Walking a small binder helix across an AraC-family regulator

The target is a transcriptional regulator of the AraC family from Ruminococcus, possibly just one domain of it; proteins of this family typically control genes by binding DNA. The patch covered here is mostly helical. It offers greasy side chains (the target's I95, A96, I111 and L123), the target's C107, one acid (E108) and several bases (R112, K115 and K124), with T121 on a neighboring loop. The structures and binding effects described below are all computational inferences; none was observed in an experiment.

Target sequence: MSIKTAGSQIPDRTEVPHQDCCDSITAERLRQIRAEICTSPGDWSVERMAKSFYMTRSHFSVLYKKQFGISPGEDIREMTMQYAADLLDNSQLSIADISKKFGYTNCENFIRGFKKHFGITPLKYRHRQ

The binder is a 66-residue minibinder that meets this patch mainly through its second helix. At the start, the binder's D41 and D43 paired with target bases, I44 lay against the target's I111, and E47 reached T121 and L123. Each round below changed several binder residues at once and was compared with the best design so far.

Starting binder: MDLLRRFARIIAYYYKRNRKGYAYSIGERYFINGEEITEDDIDIYEEVLKSEGLSEEAEKIAKELQ

Here is the predicted structure of the unmutated complex.
Amino acid sequence: MSIKTAGSQIPDRTEVPHQDCCDSITAERLRQIRAEICTSPGDWSVERMAKSFYMTRSHFSVLYKKQFGISPGEDIREMTMQYAADLLDNSQLSIADISKKFGYTNCENFIRGFKKHFGITPLKYRHRQ
Amino acid sequence: MDLLRRFARIIAYYYKRNRKGYAYSIGERYFINGEEITEDDIDIYEEVLKSEGLSEEAEKIAKELQ
Repeated sequence: MSIKTAGSQIPDRTEVPHQDCCDSITAERLRQIRAEICTSPGDWSVERMAKSFYMTRSHFSVLYKKQFGISPGEDIREMTMQYAADLLDNSQLSIADISKKFGYTNCENFIRGFKKHFGITPLKYRHRQ
Repeated sequence: MDLLRRFARIIAYYYKRNRKGYAYSIGERYFINGEEITEDDIDIYEEVLKSEGLSEEAEKIAKELQ
């Protein structure tokens, strides 16, 4: 009795009926801010996002996770690592420069986070071909 | 470069530079900031040295400490 393949009905980044998680106005605003974060994840924090919605961080995080299935902090971290991978492939920025772009005070935390996400360090990722 | 020399470079650098971590060895175990580092971590720290432009300095310090 596999009643449905639930994962195929609610894709992470596909538009869905707004009535499923949040009212349609809130859902649209959440999609808009998420799209903006994707283009510049280093410019955002959960605090800044929540402030732009006139919400506490806690309240914002609940709504964000309800809409997208992932907390905003985790989502920023994932988007940051994907953006970093794109920079590794499409620019000549040093690892240190990429790290600073995303607000890391030392590159060790960036390198460790990147390896945790992709399984290899940023330098190995850049030269993987 | 063998595993022992790779660890020695990392430990020598942190030991000599007095960074905010304590780096030392106990037998065949290596520690930075009170946390044990393993073979899985070596590439992280080697990349840190490269990103800081310090790989050659670390090798020099490691040789002086031997």

Round one combined Y45F + V48A + S51D, all on helix 2. The short version for this set: likely worse binding, so the starting design stayed in place. Before the change, the binder's Y45 hydrogen-bonded to the target's E108 and R112, V48 lay against E108, and S51 made only slight contact near I95 and C107. The variant could not be placed reliably, so its new contacts are unknown. One possible reason is that phenylalanine lacks the hydroxyl tyrosine used for hydrogen bonding.

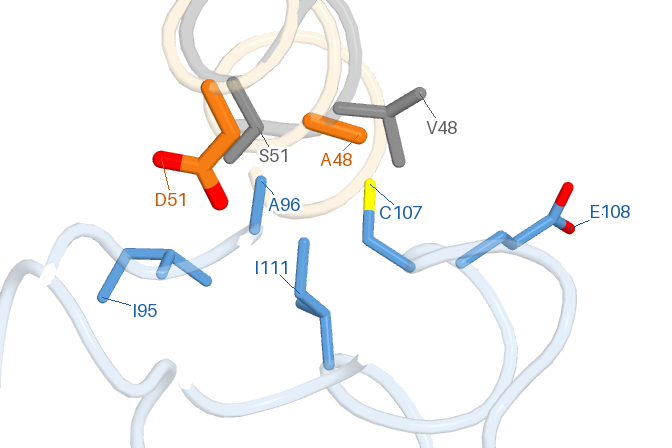
Binder mutations S51D and V48A, old side chains gray and new ones orange, near the target's I95, A96, C107, E108 and I111 in blue, with the variant laid onto the earlier pose. These views use one predicted model apiece and draw its polar contacts as dashes; the description keeps to bonds found in a majority of the models.

Round two took K16L + Y24E + S51D + E52Q. As a variant of the best design so far, it was predicted to be a far stronger binder of the target, and it was carried forward. K16 on helix 1 and Y24 on a strand touched nothing on the target before or after. At position 51, the new aspartate's side chain hydrogen-bonded to the backbone of the target's I95 and A96 and rested against S94 and I95. Q52 stayed at the margin. The binder's R19 also gained a salt bridge with E108. Aspartate's charged end probably suits exposed backbone groups better than serine's, though the four mutations were not separated.

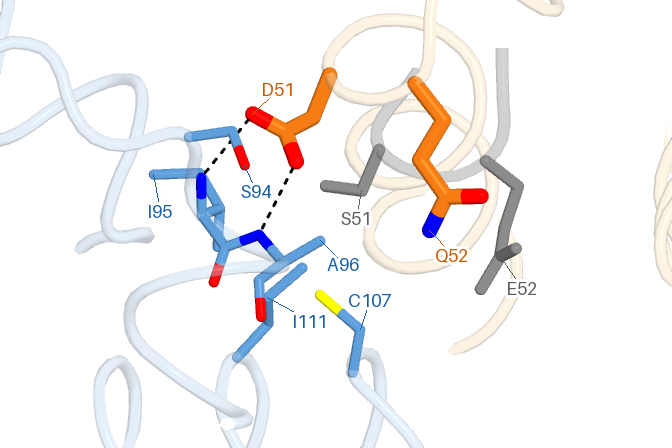
Binder mutations S51D and E52Q beside the target's S94, I95, A96, C107 and I111.

Round three tried Y13S + K50A + D51I. This set appears detrimental to binding in the model, and the best design so far was kept. Y13, on helix 1, had only grazed the target's E108, and S13 lost even that. K50 had lain along the target's L123; A50 was too short to reach it. I51 still met I95 and now C107, but its hydrocarbon side chain cannot hydrogen-bond to the target's backbone as D51 did, which may be part of the cost.

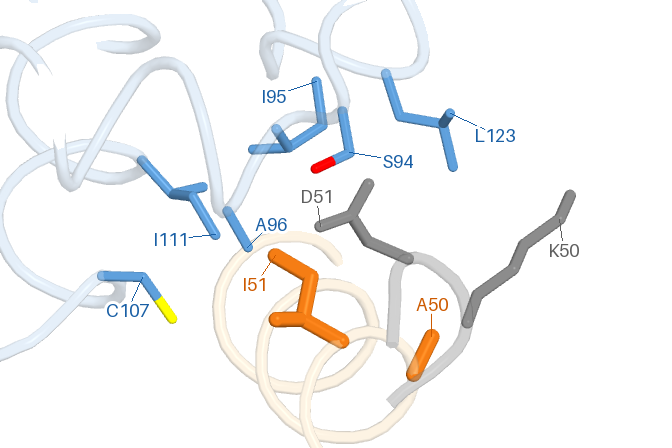
Binder mutations D51I and K50A beside the target's S94, I95, A96, C107, I111 and L123.

Round four made three modest-looking swaps on helix 2, D40E + I44L + D51N. Scored against the best design so far, the set came out far worse by prediction and was dropped. D40 had paired with the target's K115, I44 had sat among E108, I111 and R112, and D51 had held the backbone at I95 and A96. No trustworthy pose emerged for the variant. E40 keeps the charge and L44 keeps the greasy character, so the contacts do not explain so large a loss.

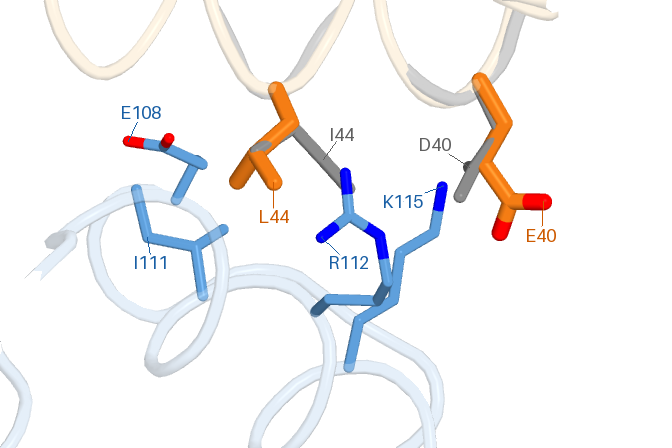
Binder mutations I44L and D40E near the target's E108, I111, R112 and K115, with the variant laid onto the earlier pose.

Round five joined R17Q + K50A + E59S. In this variant, the interaction with the target was strengthened, according to the prediction, and it became the best design so far. R17 on helix 1 and E59 on helix 3 made no target contact in either form. K50 gave up its place against the target's L123, and A50 touched nothing. Losing a contact does not explain a gain, and nothing else in the modelled interface offers a reason.

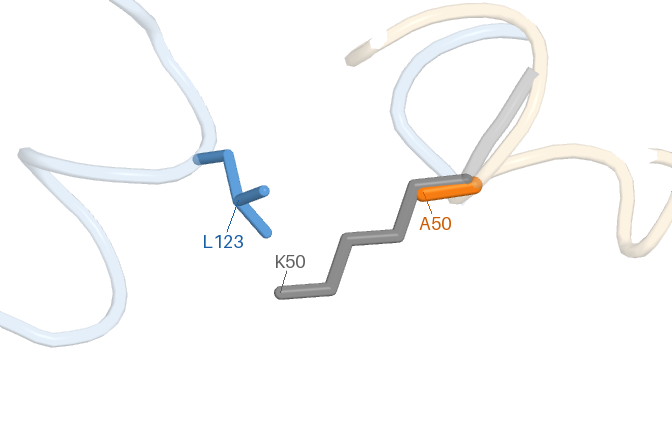
Binder mutation K50A near the target's L123.

Round six replaced four contact residues with R19A + D40P + E47V + D51S. Here's the takeaway: predicted binding deteriorates badly, and the best design so far was unchanged. R19, in a loop, had paired with the target's E108, and D40 with K115. E47's side chain had hydrogen-bonded to T121 and to the backbone of L123 while lying against I111. The variant's pose was too uncertain to read. Valine has no polar end to replace glutamate's hydrogen bonds, a likely contributor among four changes.

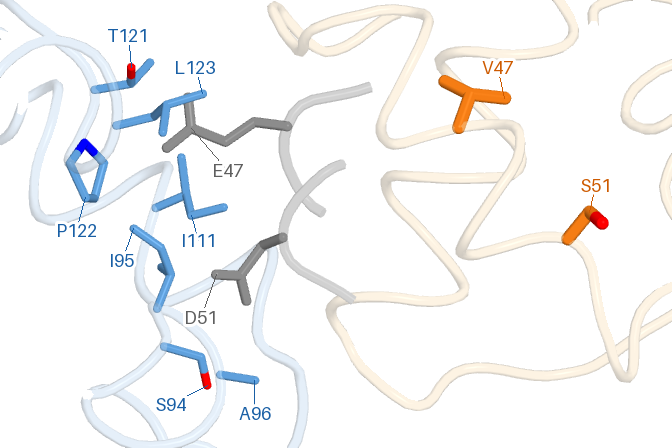
Binder mutations E47V and D51S near the target's S94, I95, A96, I111, T121, P122 and L123, with the variant laid onto the earlier pose.

Round seven tested R19N + E47L + V48W + D51E. The short version: likely much worse binding, and nothing was carried forward. In the parent, V48 fitted against the target's C107 and E108, beside the E47 contacts with T121 and L123. The model gave no dependable placement for the new side chains. Leucine is greasy enough for I111 but cannot hydrogen-bond to T121, and tryptophan is far bulkier than valine; either could have hurt.

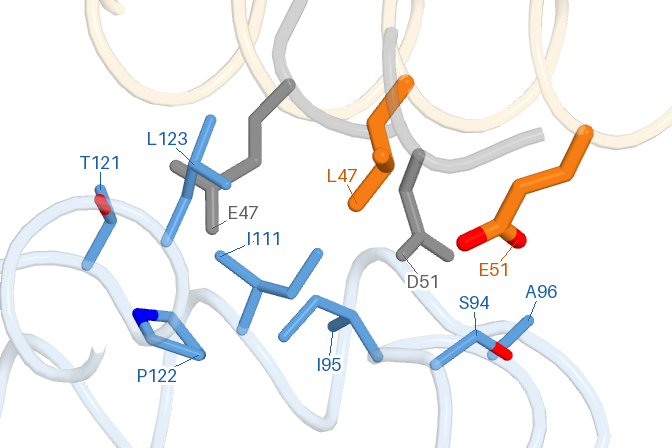
Binder mutations E47L and D51E near the target's S94, I95, A96, I111, T121, P122 and L123.

Round eight was D41Q + E47Q + V48I. As a variant of the best design so far, it was predicted to be a far weaker binder of the target, so the parent remained. D41 had formed a salt bridge with the target's R112. Glutamine is polar but uncharged, so neither Q41 nor Q47 carries the acid it replaced, and that loss of charge is a reasonable suspect. Without a credible pose, the three changes cannot be told apart.

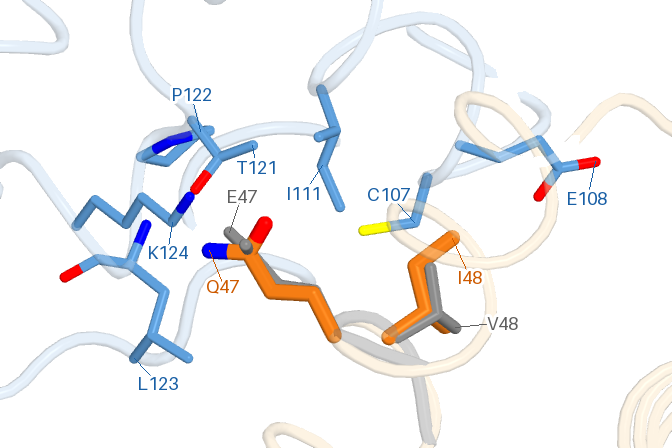
Binder mutations E47Q and V48I near the target's C107, E108, I111, T121, P122, L123 and K124, with the variant laid onto the earlier pose.

Round nine brought in D41K + V48A + D51E. The set appears strongly detrimental to binding by computation, and it was set aside. This time the pose was readable. A48 still met the target's C107 and E108, and E51 kept a hydrogen bond to the backbone of I95 but not A96. Y13 even gained contact with E108. K41, however, had no steady partner. Putting a positive charge where D41 had faced the target's R112 probably invites repulsion.

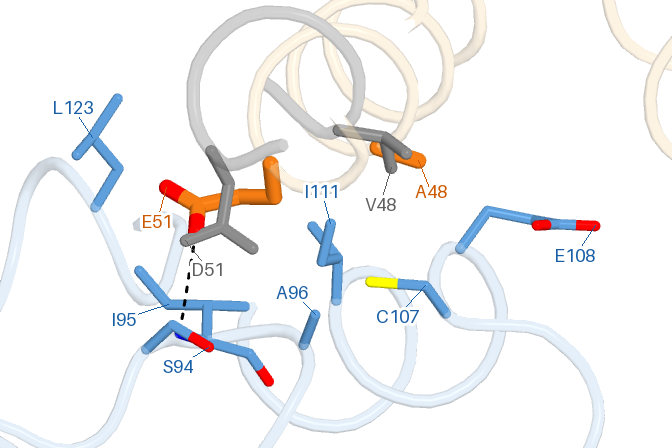
Binder mutations D51E and V48A near the target's S94, I95, A96, C107, E108, I111 and L123.

Round ten put small or polar residues at three neighboring positions, Y45S + E47S + V48Q. Measured against the best design so far, the variant was predicted to be far worse, and the parent stood. The binder shifted on the target, and S45, S47 and Q48 all ended without steady contacts. The D41 salt bridge with the target's R112 disappeared too. Serine is much smaller than tyrosine or glutamate, so lost reach is a plausible cause.

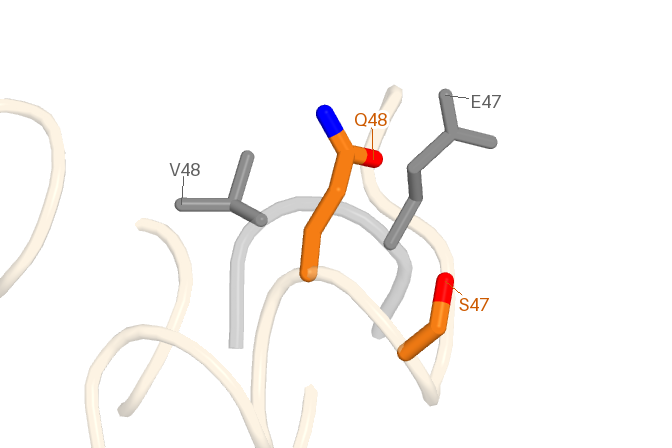
Binder mutations E47S and V48Q, with the old binder laid onto the new pose and no target residue close enough to be drawn.

Round eleven changed Y13S + R19A + I44R + Y45K. In this variant, the interaction with the target was greatly weakened, the model suggests, and the best design so far held its place. Y45 had hydrogen-bonded to the target's E108 and set its ring against it, while I44 had covered I111 and R112. The new arrangement could not be resolved. R44 and K45 bring positive charge close to the target's R112, which may be unfavorable.

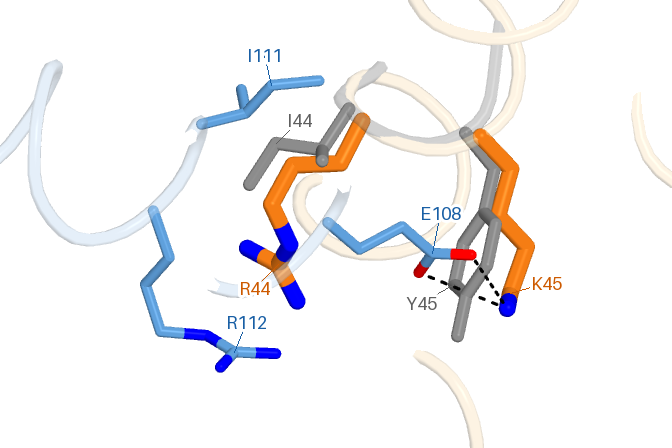
Binder mutations I44R and Y45K near the target's E108, I111 and R112.

Round twelve applied D40S + Y45F + E47P + V48F. Here's the takeaway: binding deteriorates sharply in the prediction, and the set was rejected. It removed the acid facing the target's K115, the tyrosine hydroxyl near E108 and the glutamate at T121 and L123. No usable pose was obtained. Proline tends to disrupt a helix when placed in its middle, so P47 may have disturbed the whole contact surface, though it was not tried alone.

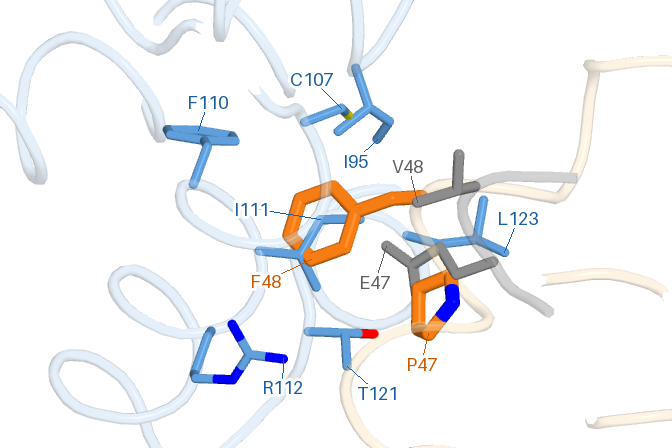
Binder mutations E47P and V48F near the target's I95, C107, F110, I111, R112, T121 and L123, with the variant laid onto the earlier pose.

Round thirteen paired two contact changes with a distant one, I11V + D51S + Q52E. The short version: likely no real change, and the existing design was retained. Position 11, on helix 1, touched nothing either way. S51 kept its contact with the target's I95 but lost the backbone hydrogen bonds. E52, in turn, hydrogen-bonded to the backbone of C107, where Q52 had made only marginal contact with A96. The new bond may have offset the lost ones.

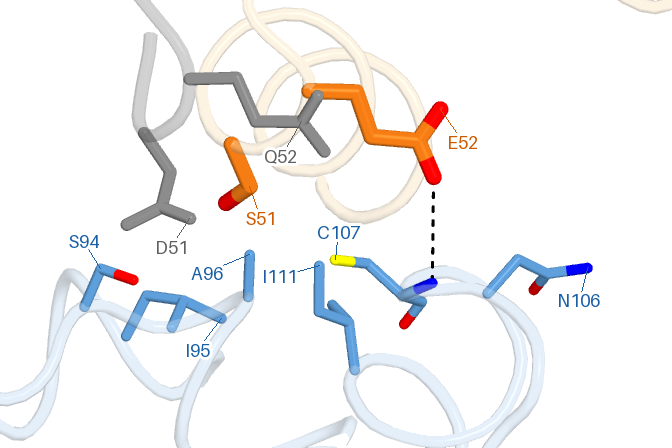
Binder mutations D51S and Q52E near the target's S94, I95, A96, N106, C107 and I111.

Round fourteen offered D2S + S25Q + A50Y. As a variant of the best design so far, it was predicted to be a stronger binder of the target, and it took over as the best. Positions 2 and 25 stayed clear of the target throughout. A50 had also touched nothing, whereas Y50 lay against the target's L123. A large aromatic ring covering a greasy side chain is a sensible explanation for the gain, though the other two mutations came with it.

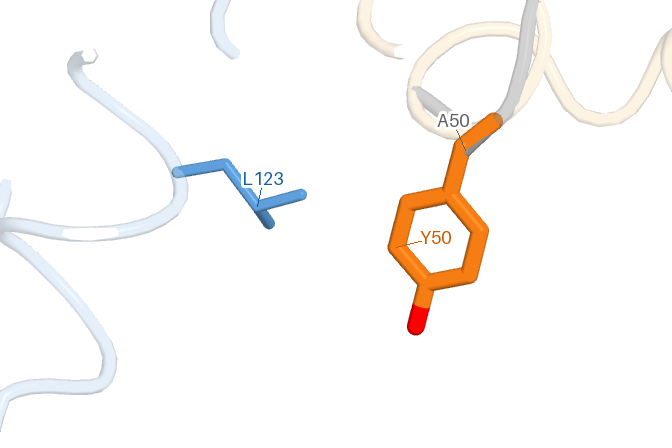
Binder mutation A50Y near the target's L123.

Round fifteen was I44E + E47K + V48I. This set appears severely detrimental to binding, as computed, and the best design so far did not change. I44 had supplied greasy contact with the target's I111, and E47 had held T121 and the backbone of L123 while also touching I95. The model could not settle on a pose. Placing a charged glutamate against I111 is a poor match of polarity, which may account for some of the damage.

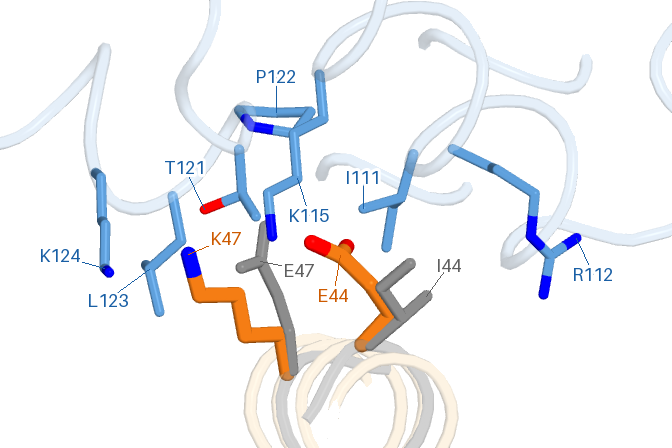
Binder mutations E47K and I44E near the target's I111, R112, K115, T121, P122, L123 and K124, with the variant laid onto the earlier pose.

Round sixteen returned to two familiar positions with Y30F + Y45F + V48A. Set beside the best design so far, it was predicted to be about equivalent, so the parent was kept. Y30, on a strand, never met the target. F45 lost the hydrogen bond to the target's E108 but kept its ring there, and A48 retained only a faint contact with I111. Y13 picked up a hydrogen bond to E108, which may have compensated.

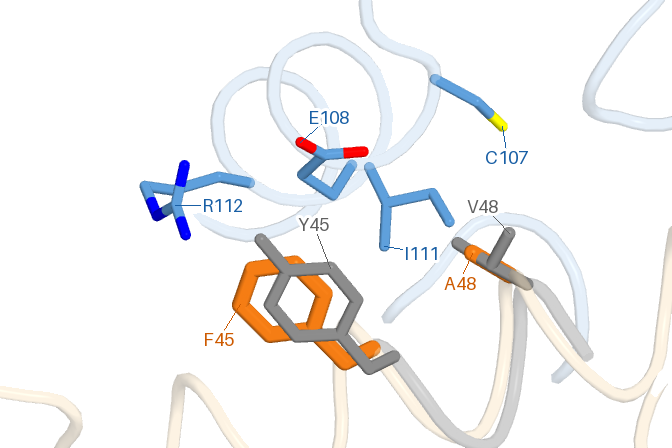
Binder mutations Y45F and V48A near the target's C107, E108, I111 and R112.

Round seventeen combined Y14W + V48L + D51E + Q52K. In this variant, the interaction with the target was weakened, and by a large margin, in the prediction; the best design so far stayed. L48 kept the target's C107 and E108 and added I111. E51 still met I95 but lost both backbone hydrogen bonds, while Y45 lost all its contact with E108. Those polar losses may outweigh the extra greasy contact, but which mutation caused them is unclear.

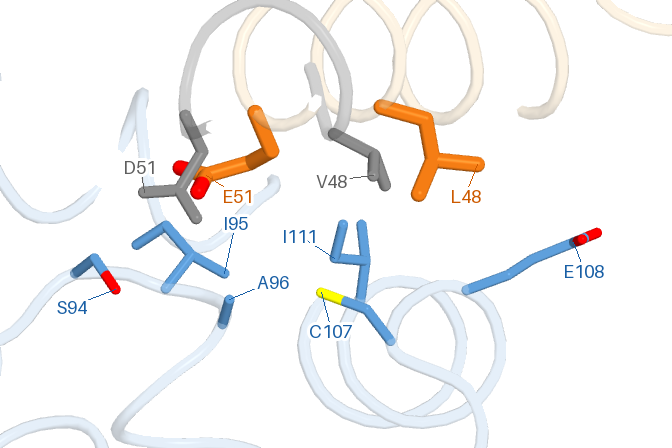
Binder mutations D51E and V48L near the target's S94, I95, A96, C107, E108 and I111.

The overall best was therefore the design from round fourteen, predicted to bind far better than the start. It gathers the changes from rounds two, five and fourteen.

Best binder: MSLLRRFARIIAYYYLQNRKGYAEQIGERYFINGEEITEDDIDIYEEVLYDQGLSEEASKIAKELQ

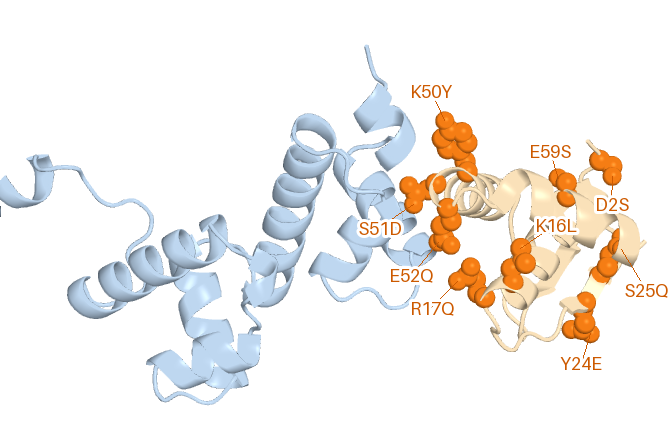
The whole complex, target pale blue and binder pale orange, with side chains that differ from the start shown as orange spheres.

What this target wants, as far as the predictions show, is a helix with acids at its charged and polar spots and greasy residues between them. They favor keeping the binder's D40 opposite the target's K115 and D41 opposite R112, and R19 opposite E108. Every set that altered one of these fared far worse, but none was changed alone. E47 looks just as important: it joins T121, I111 and L123, and valine, leucine, glutamine, serine, proline and lysine all appeared in sets with large losses. I44 calls for a greasy side chain against I111; charged replacements are best avoided, and even leucine came in a losing set.

Some positions leave more room. An aromatic ring at 45 suits E108, and phenylalanine was tolerated in one set, though not in others. At 48, a small greasy residue fits C107 and E108; alanine held up once, but the larger tryptophan, phenylalanine, isoleucine and leucine came only with large losses. At position 50, the predictions favor tyrosine, which covers L123. At 51, aspartate is the favored choice for the backbone of I95 and A96; serine matched it only alongside Q52E, and glutamate never appeared in a set that held its ground. Since most mutations traveled in groups, these are preferences to test one at a time.